# A helical minibinder against the Shigella needle protein

The surface covered by this binder was largely helical, with aliphatic and aromatic side chains set among polar and charged ones. It belonged to the type 3 secretion system needle filament protein of Shigella flexneri.

Target sequence: MSVTVPNDDWTLSSLSETFDDGTQTLQGELTLALDKLAKNPSNPQLLAEYQSKLSEYTLYRNAQSNTVKVIKDVDAAIIQNFR

Starting binder, 84 residues in three helices: SREMRAAIYALVKEKLDEAGAPREELKIINRVGIKHLKISRAVLKAILAEEPDPNSERAKELRMKILIADYQIEVSKELIAELQ

Computed backbone of the complex, before any changes:
Amino acid sequence: MSVTVPNDDWTLSSLSETFDDGTQTLQGELTLALDKLAKNPSNPQLLAEYQSKLSEYTLYRNAQSNTVKVIKDVDAAIIQNFR
Amino acid sequence: SREMRAAIYALVKEKLDEAGAPREELKIINRVGIKHLKISRAVLKAILAEEPDPNSERAKELRMKILIADYQIEVSKELIAELQ
């Protein structure tokens, strides 16, 4: 990622890329948990770990638009009030 | 300024409350927000460092956005701690 290409469109793309990086990390953790469970499907600890990672991934994906909205809305409101 | 930080805290809380998300999702929103704000702040600082006139309107806007990012990072860390 280049830090030398600045504009408002780049800033929004960077936010999207930040979420994509986090999603990729959590996807990898989820895949690992699933692989472990597939090798020992009746192990209750592995099931709980998979369910925990799935929940975290789902919450992360659901949080994506909310995070964008919070950052943009706060930025705009403060700029309007504090020029 | 303490006035701006207080306004940012109130706004972030208001937006999180409006989201209606469970506590664990709110923690994720703040954690990811901090990561993004640090990246965005680094980009804004790089742009500001290349601005030929430190008193231009663009330089003033960049410093304002950097300051907002600084305060929002602080606020998000505080909110994560409160959500524990």
């Amino acid at each position: 990622m280049s830090v030398t290409v600045p504009n408002d469109d780049w800033t929004l793309s960077s936010l999207s890329e930040t979420f994509d990086d986090g999603t990729q990390t959590l996807q990898g953790e989820l895949t690992l948990a699933l692989d472990k469970l597939a090798k020992n499907p009746s192990n209750p600890q592995l099931l709980a770990e998979y369910q925990s990672k799935l929940s975290e991934y789902t919450l992360y994906r659901n949080a994506q638009s909310n995070t964008v909205k919070v950052i943009k809305d706060v930025d705009a409101a403060i700029i309007q009030n504090f020029r | 300024s303490r006035e701006m930080r207080a306004a940012i805290y109130a706004l972030v809380k208001e937006k999180l409350d409006e989201a209606g998300a469970p506590r664990e999702e709110l923690k994720i929103i703040n954690r990811v927000g901090i990561k993004h704000l640090k990246i965005s702040r680094a980009v804004l600082k790089a742009i500001l460092a290349e601005e030929p006139d430190p008193n231009s309107e663009r330089a003033k806007e960049l410093r304002m956005k950097i300051l907002i990012a600084d305060y929002q990072i602080e606020v998000s860390k505080e909110l994560i701690a409160e959500l524990q």

All structures and changes in binding described here came from computation, and none was measured. Each mutant was compared with the parent sequence, meaning the best design up to that point. Mutations always refer to the binder.

## The target's C-terminal end and central patch

The mutation p.Met64Leu left the binder's predicted hold on the target about as it was. Met64, in binder helix 3, had rested against target Phe82. Leucine is also hydrophobic, but the mutant could not be placed reliably, so the fate of that contact was unknown. Methionine was retained.

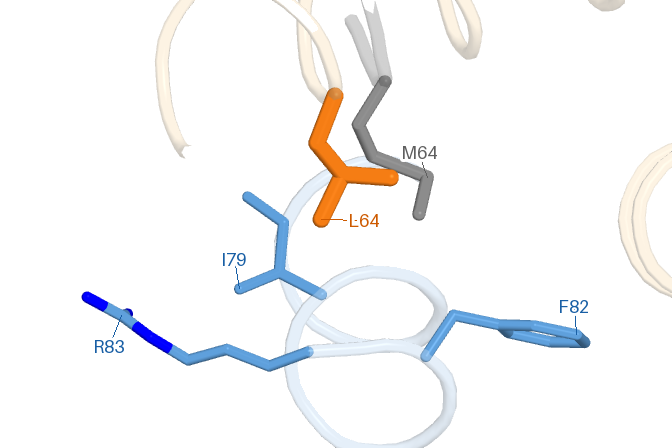
The site of p.Met64Leu, with the old side chain in gray, the new one in orange, and target Ile79, Phe82 and Arg83 in blue. These views use one predicted model apiece and draw its polar contacts as dashes; a bond that most other predictions lack is treated as absent in the text.

Carrying p.Glu3Met + p.Ala19Leu + p.Val32Leu, the binder was predicted to attach more firmly. In helix 1, position 3 gave up its contact with target Phe82, while Leu19 lay against target Asn66 and Val70, where alanine had only grazed the former. In helix 2, Val32 had met target Phe19 and Tyr60, whereas Leu32 reached target Phe19, Ala63, Gln64 and Thr67. The binder also shifted, bringing its Val12 and Leu16 onto target Val74 and Val70, respectively, and drawing its Met4 and Ile8 off target Ile78. The leucines may have filled space better, although no mutation could be credited alone. This mutant became the parent sequence.

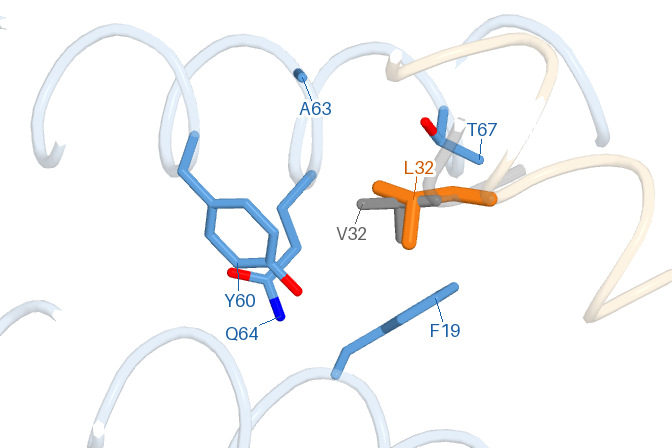
The site of p.Val32Leu, with target Phe19, Tyr60, Ala63, Gln64 and Thr67.

## Along binder helices 1 and 2

Applied to this binder, p.Leu11Ile + p.Gly33Leu + p.Leu37Tyr yielded a far looser predicted complex and was discarded. Binder Leu11 had touched target Ala77 and Ile78, binder Gly33 had skimmed target Thr67, and binder Leu37 had lacked a steady partner. Replacing glycine so near the target could have caused crowding, but no dependable structure showed the cause.

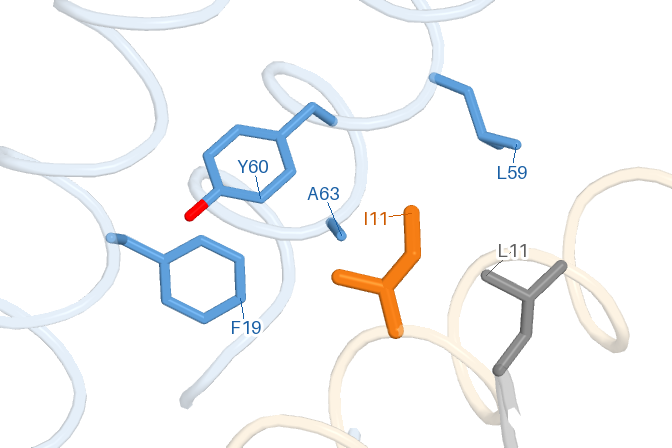
The site of p.Leu11Ile, with the old binder laid onto the new pose beside target Phe19, Leu59, Tyr60 and Ala63.

Swapped into the parent sequence, p.Leu16Arg did not appreciably alter computed binding. Both side chains leaned from helix 1 onto target Val70, suggesting that the aliphatic stem of arginine could stand in for leucine. Leu16 was kept.

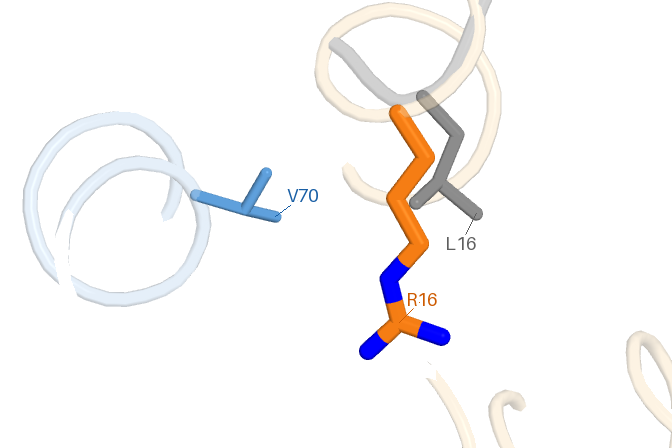
The site of p.Leu16Arg, with target Val70.

Predicted affinity following p.Ile39Met turned out far lower. Ile39, in binder helix 2, had only brushed target Trp10, and the mutant's position on the target was uncertain. So light a contact did not explain the loss, and isoleucine stayed.

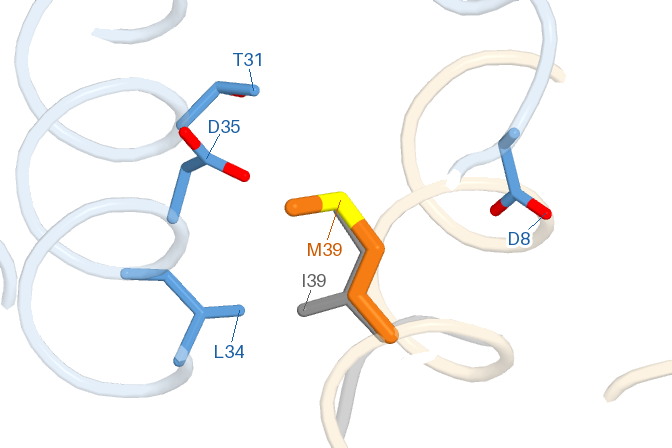
The site of p.Ile39Met, with the old binder laid onto the new pose beside target Asp8, Thr31, Leu34 and Asp35.

The combination p.Ala7Met + p.Ile29Leu + p.Leu32Val left the modelled hold much looser and was dropped. All three positions had faced the target: binder Ala7 met target Phe82, binder Ile29 met target Ala63, Asn66 and Thr67, and binder Leu32 occupied the central patch around target Phe19. Reshaping them together probably spoiled the fit, but no trustworthy arrangement emerged to confirm this.

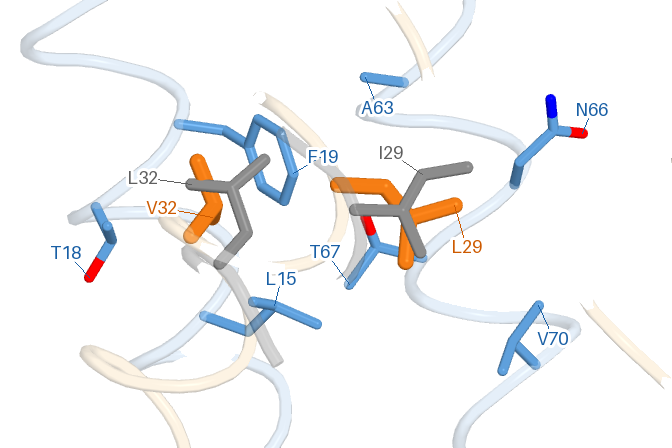
The sites of p.Ile29Leu + p.Leu32Val, with target residues including Phe19, Ala63, Asn66 and Thr67.

With p.Asn30Thr, the binder was expected to attach less firmly. Binder Asn30 had made no lasting target contact, and the mutant could not be positioned with confidence, so contacts offered no explanation. A β-branched side chain might have disturbed helix 2 itself. Asparagine remained.

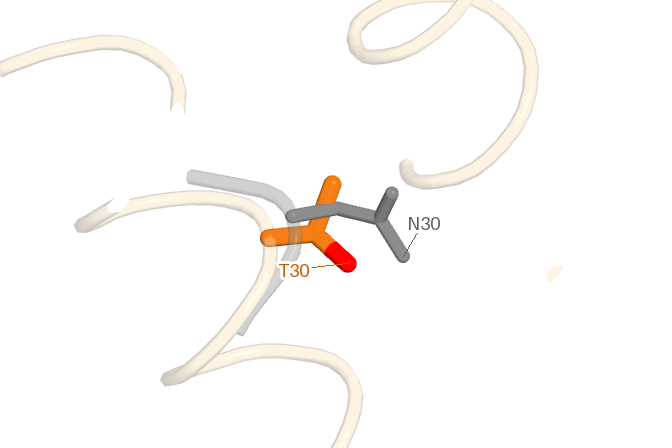
The site of p.Asn30Thr, with no target residue close enough to be drawn.

Introducing p.Leu11Tyr yielded a binder predicted to be roughly equivalent to the parent sequence. Tyrosine kept the contacts with target Ala77 and Ile78, added target Val74 and hydrogen-bonded to target Asn81. However, the binder shifted, and its Leu16 and Leu19 left target Val70. Gains and losses may have cancelled, and the mutation was not adopted.

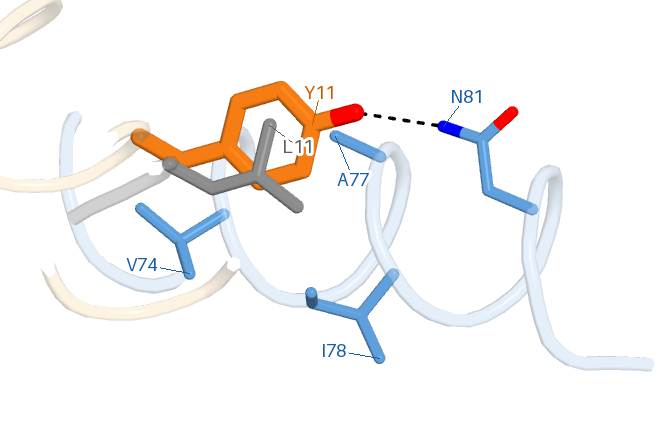
The site of p.Leu11Tyr, with target Val74, Ala77, Ile78 and Asn81.

Placed in the parent sequence, p.Glu24Met + p.Glu25Ser + p.Arg58Gln severely impaired predicted binding and was rejected. Binder Glu25 had lain along target Leu59, Asn62 and Ala63 and hydrogen-bonded to target Asn66, whereas binder Glu24 and Arg58 had made little or no steady contact. Serine was plausibly too short to replace glutamate, but it was not tested alone and the mutant complex was poorly defined.

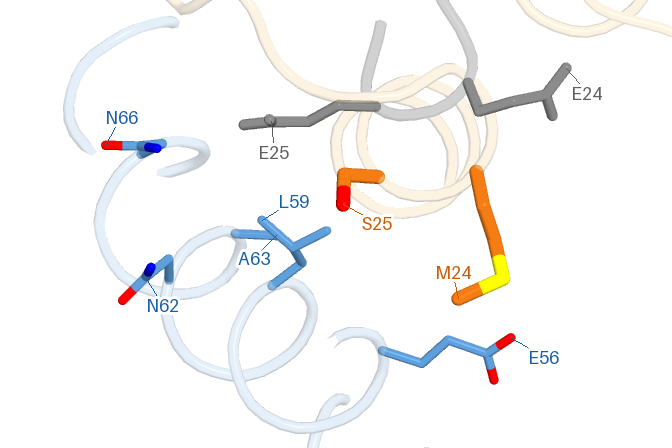
The sites of p.Glu24Met + p.Glu25Ser, with target Glu56, Leu59, Asn62, Ala63 and Asn66.

Computed affinity following p.Leu11Ile alone turned out higher. Isoleucine preserved leucine's contacts with target Ala77 and Ile78 and extended them to target Val74 and Asn81. Since the two side chains are isomers, the gain probably came from shape, with branching nearer the backbone suiting this face of the target helix. The mutant became the parent sequence. By inference, the earlier loss involving this mutation had depended on p.Gly33Leu, p.Leu37Tyr or both.

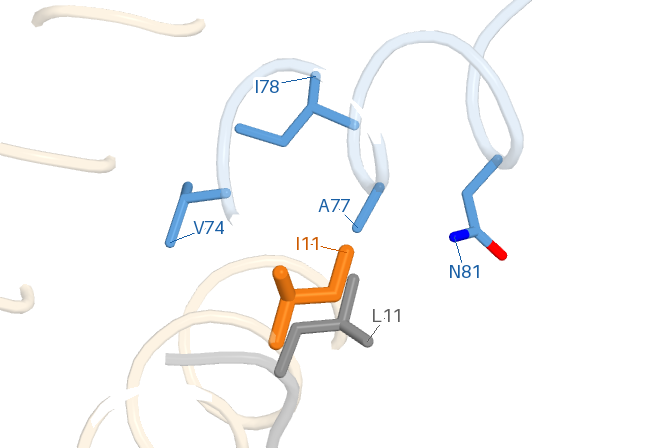
The site of p.Leu11Ile, with target Val74, Ala77, Ile78 and Asn81.

## The target's N-terminal helix

The mutation p.Val43Met left the predicted hold slightly tighter and was carried forward. In binder helix 2, valine had touched target Pro6 in a loop, whereas methionine lay against target Trp10. Its flexible, sulfur-containing side chain may have been a modestly better match for the indole ring.

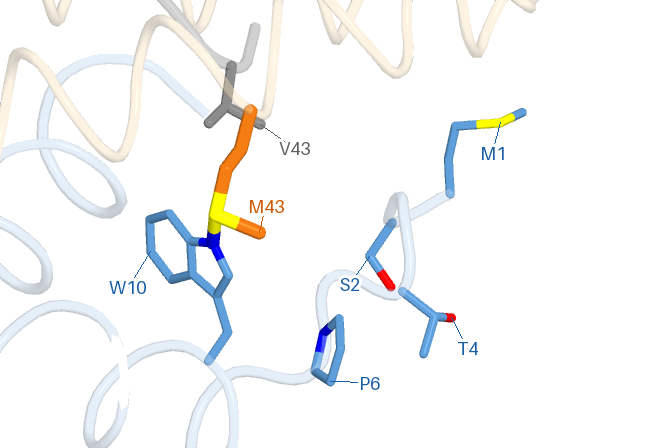
The site of p.Val43Met, with target residues including Pro6 and Trp10.

Carrying p.Met43Ala, the binder was predicted to attach about as firmly. Alanine met target Asp9 instead of Trp10, while binder Ser40 gained a hydrogen bond to target Ser14 and binder His36 reached target Thr18. Either these contacts compensated or methionine's contribution had been small. Met43 stayed.

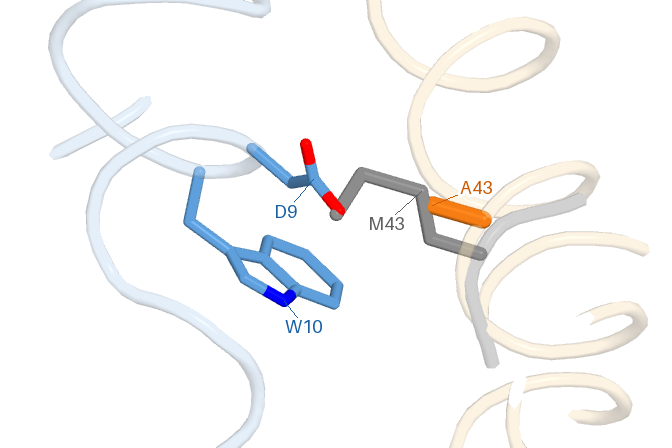
The site of p.Met43Ala, with target Asp9 and Trp10.

Applied to the same parent sequence, p.Lys35Asn yielded a binder of similar computed affinity and was not kept. Lysine, in binder helix 2, had rested on target Thr18 and hydrogen-bonded to its backbone, while asparagine scarcely reached it. Those interactions therefore appeared dispensable.

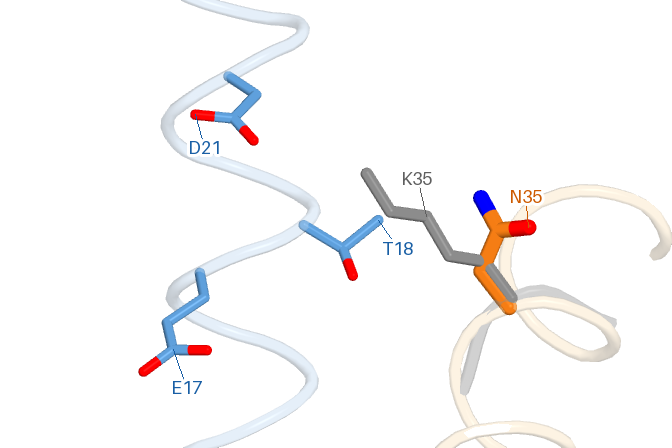
The site of p.Lys35Asn, with target Glu17, Thr18 and Asp21.

## The central patch and the N-terminal rim

Swapped into the parent sequence, p.Val12Ile + p.Leu32Gly + p.Ile47Ala impaired modelled binding and was set aside. Binder position 12 still met target Val74, and position 47 remained peripheral. Binder Leu32 had by then spanned target Thr18, Phe19, Tyr60, Gln64 and Thr67, whereas glycine only grazed target Leu15 and Thr67. Lost packing, with too little to replace it, was a likely cause but was not isolated.

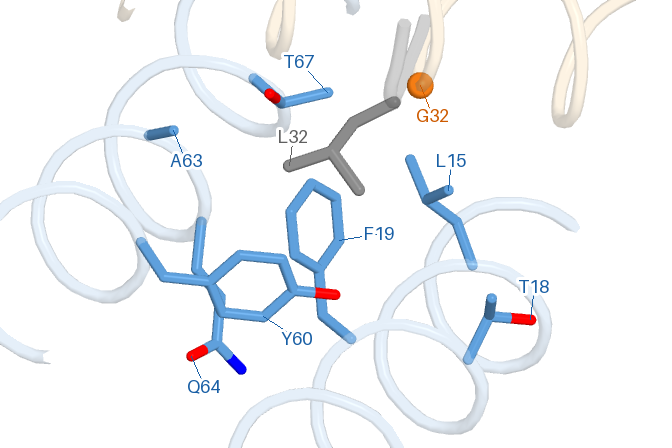
The site of p.Leu32Gly, with target residues including Leu15, Phe19, Tyr60 and Thr67.

Predicted affinity following p.Leu32Gln turned out lower. Glutamine still touched target Thr18 and Phe19 and hydrogen-bonded to the backbone of the former, but it no longer reached target Tyr60, Gln64 or Thr67. The polar bond apparently did not repay the loss of leucine's broad packing, and leucine was retained.

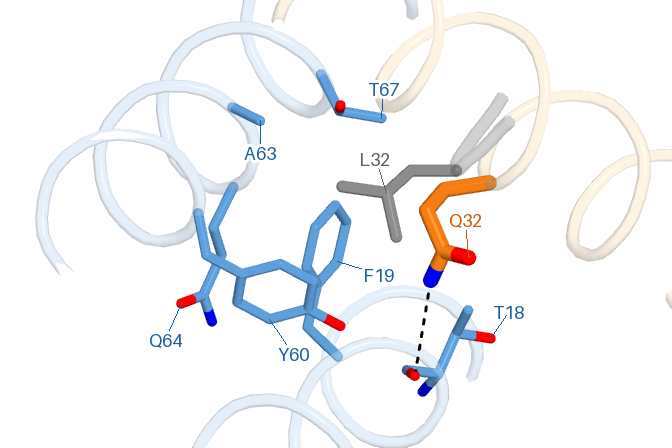
The site of p.Leu32Gln, with target Thr18, Phe19, Tyr60, Ala63, Gln64 and Thr67.

The mutation p.Glu61Trp left the computed hold looser and was dropped. Glu61, in binder helix 3, had lacked a steady partner, and tryptophan found target Val5 in the N-terminal loop. Other loop contacts formed too, but binder Ile8 lost target Phe82 and binder Ile11 lost target Asn81. Trading helical contacts for a probably flexible loop seemed a poor exchange.

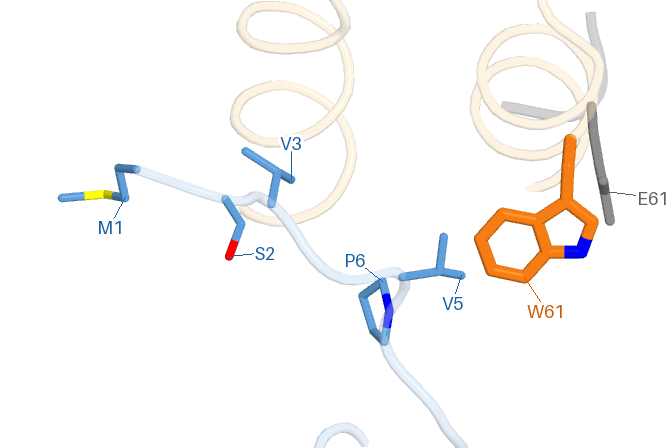
The site of p.Glu61Trp, with target residues including Val3, Val5 and Pro6.

Carrying p.Leu32Gly + p.Lys35Tyr + p.Ile39Met, the binder was expected to attach with about equal firmness. Glycine again surrendered the central packing. This time binder Tyr35 hydrogen-bonded to target Ser14 and Thr18 and lay against target Leu15, while position 39 moved from target Glu17 to target Trp10, Thr11 and Ser14. These contacts may have offset the missing leucine. The effect of p.Ile39Met, so costly alone earlier, evidently depended on the surrounding sequence. The combination was not adopted.

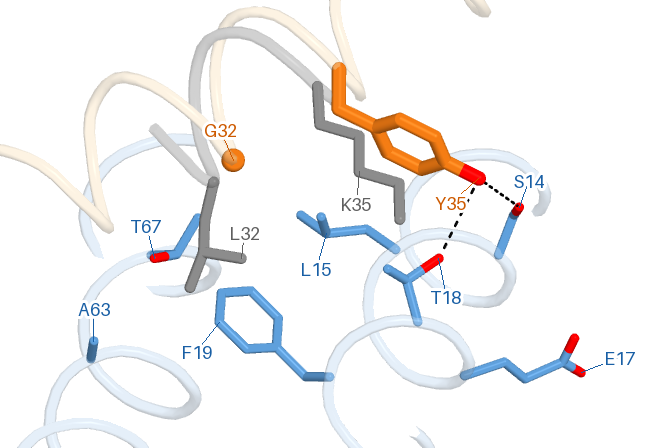
The sites of p.Leu32Gly + p.Lys35Tyr, with target residues including Ser14, Leu15, Thr18 and Thr67.

Introducing p.Lys35Phe yielded a looser predicted complex, so lysine was kept. Phenylalanine still touched target Thr18 but could not hydrogen-bond to it, and binder Ile28 and Leu32 both lost target Tyr60. Because asparagine had given up the same bond without penalty, disturbed neighboring packing was the likelier explanation.

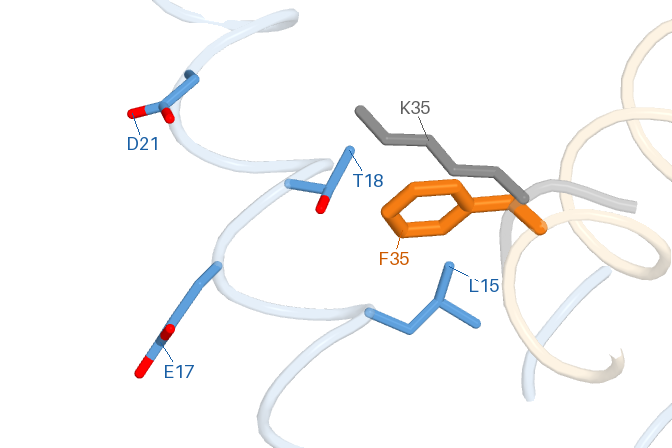
The site of p.Lys35Phe, with target Leu15, Glu17, Thr18 and Asp21.

## The interface as a whole

The best design of the series carried p.Glu3Met + p.Leu11Ile + p.Ala19Leu + p.Val32Leu + p.Val43Met. It was predicted to bind far better than the starting sequence, and its interface was modelled with moderate confidence.

Final binder: SRMMRAAIYAIVKEKLDELGAPREELKIINRLGIKHLKISRAMLKAILAEEPDPNSERAKELRMKILIADYQIEVSKELIAELQ

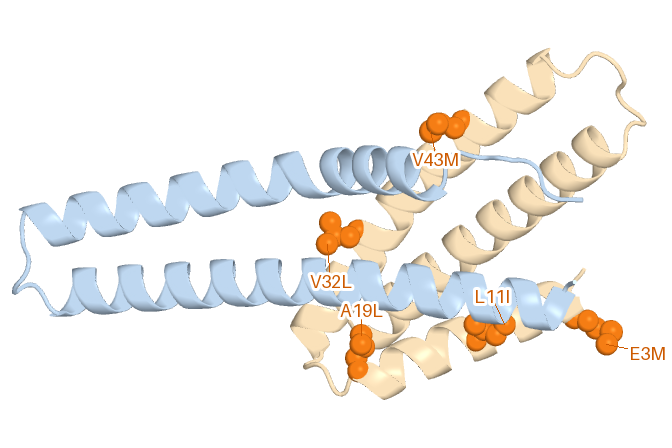
The whole final complex, with the target in pale blue, the binder in pale orange and the side chains that differ from the start as orange spheres.

The predictions favored medium-sized aliphatic side chains along the target's helices. On binder helix 1, this meant isoleucine at position 11, against target Val74, Ala77, Ile78 and Asn81, supported by binder Val12 and Leu19. On helix 2, it meant leucine at position 32, between target Phe19 and the helix bearing target Tyr60 and Thr67, with binder Ile28 and Ile29 alongside. Methionine at position 43 offered a slight advantage over valine, although alanine did about as well. Keeping binder Glu25, with its hydrogen bond to target Asn66, and the small binder residues Ala7 and Gly33 was also favored, though only on evidence from combined mutations.

The predictions disfavored glutamine at binder position 32, glycine there without compensating contacts nearby, and the lone introduction of Thr30, Phe35, Met39 or Trp61 into the binder. Overall, they favored side chains that extended the packing on the target's helices over those that gained a hydrogen bond or a loop contact at its expense.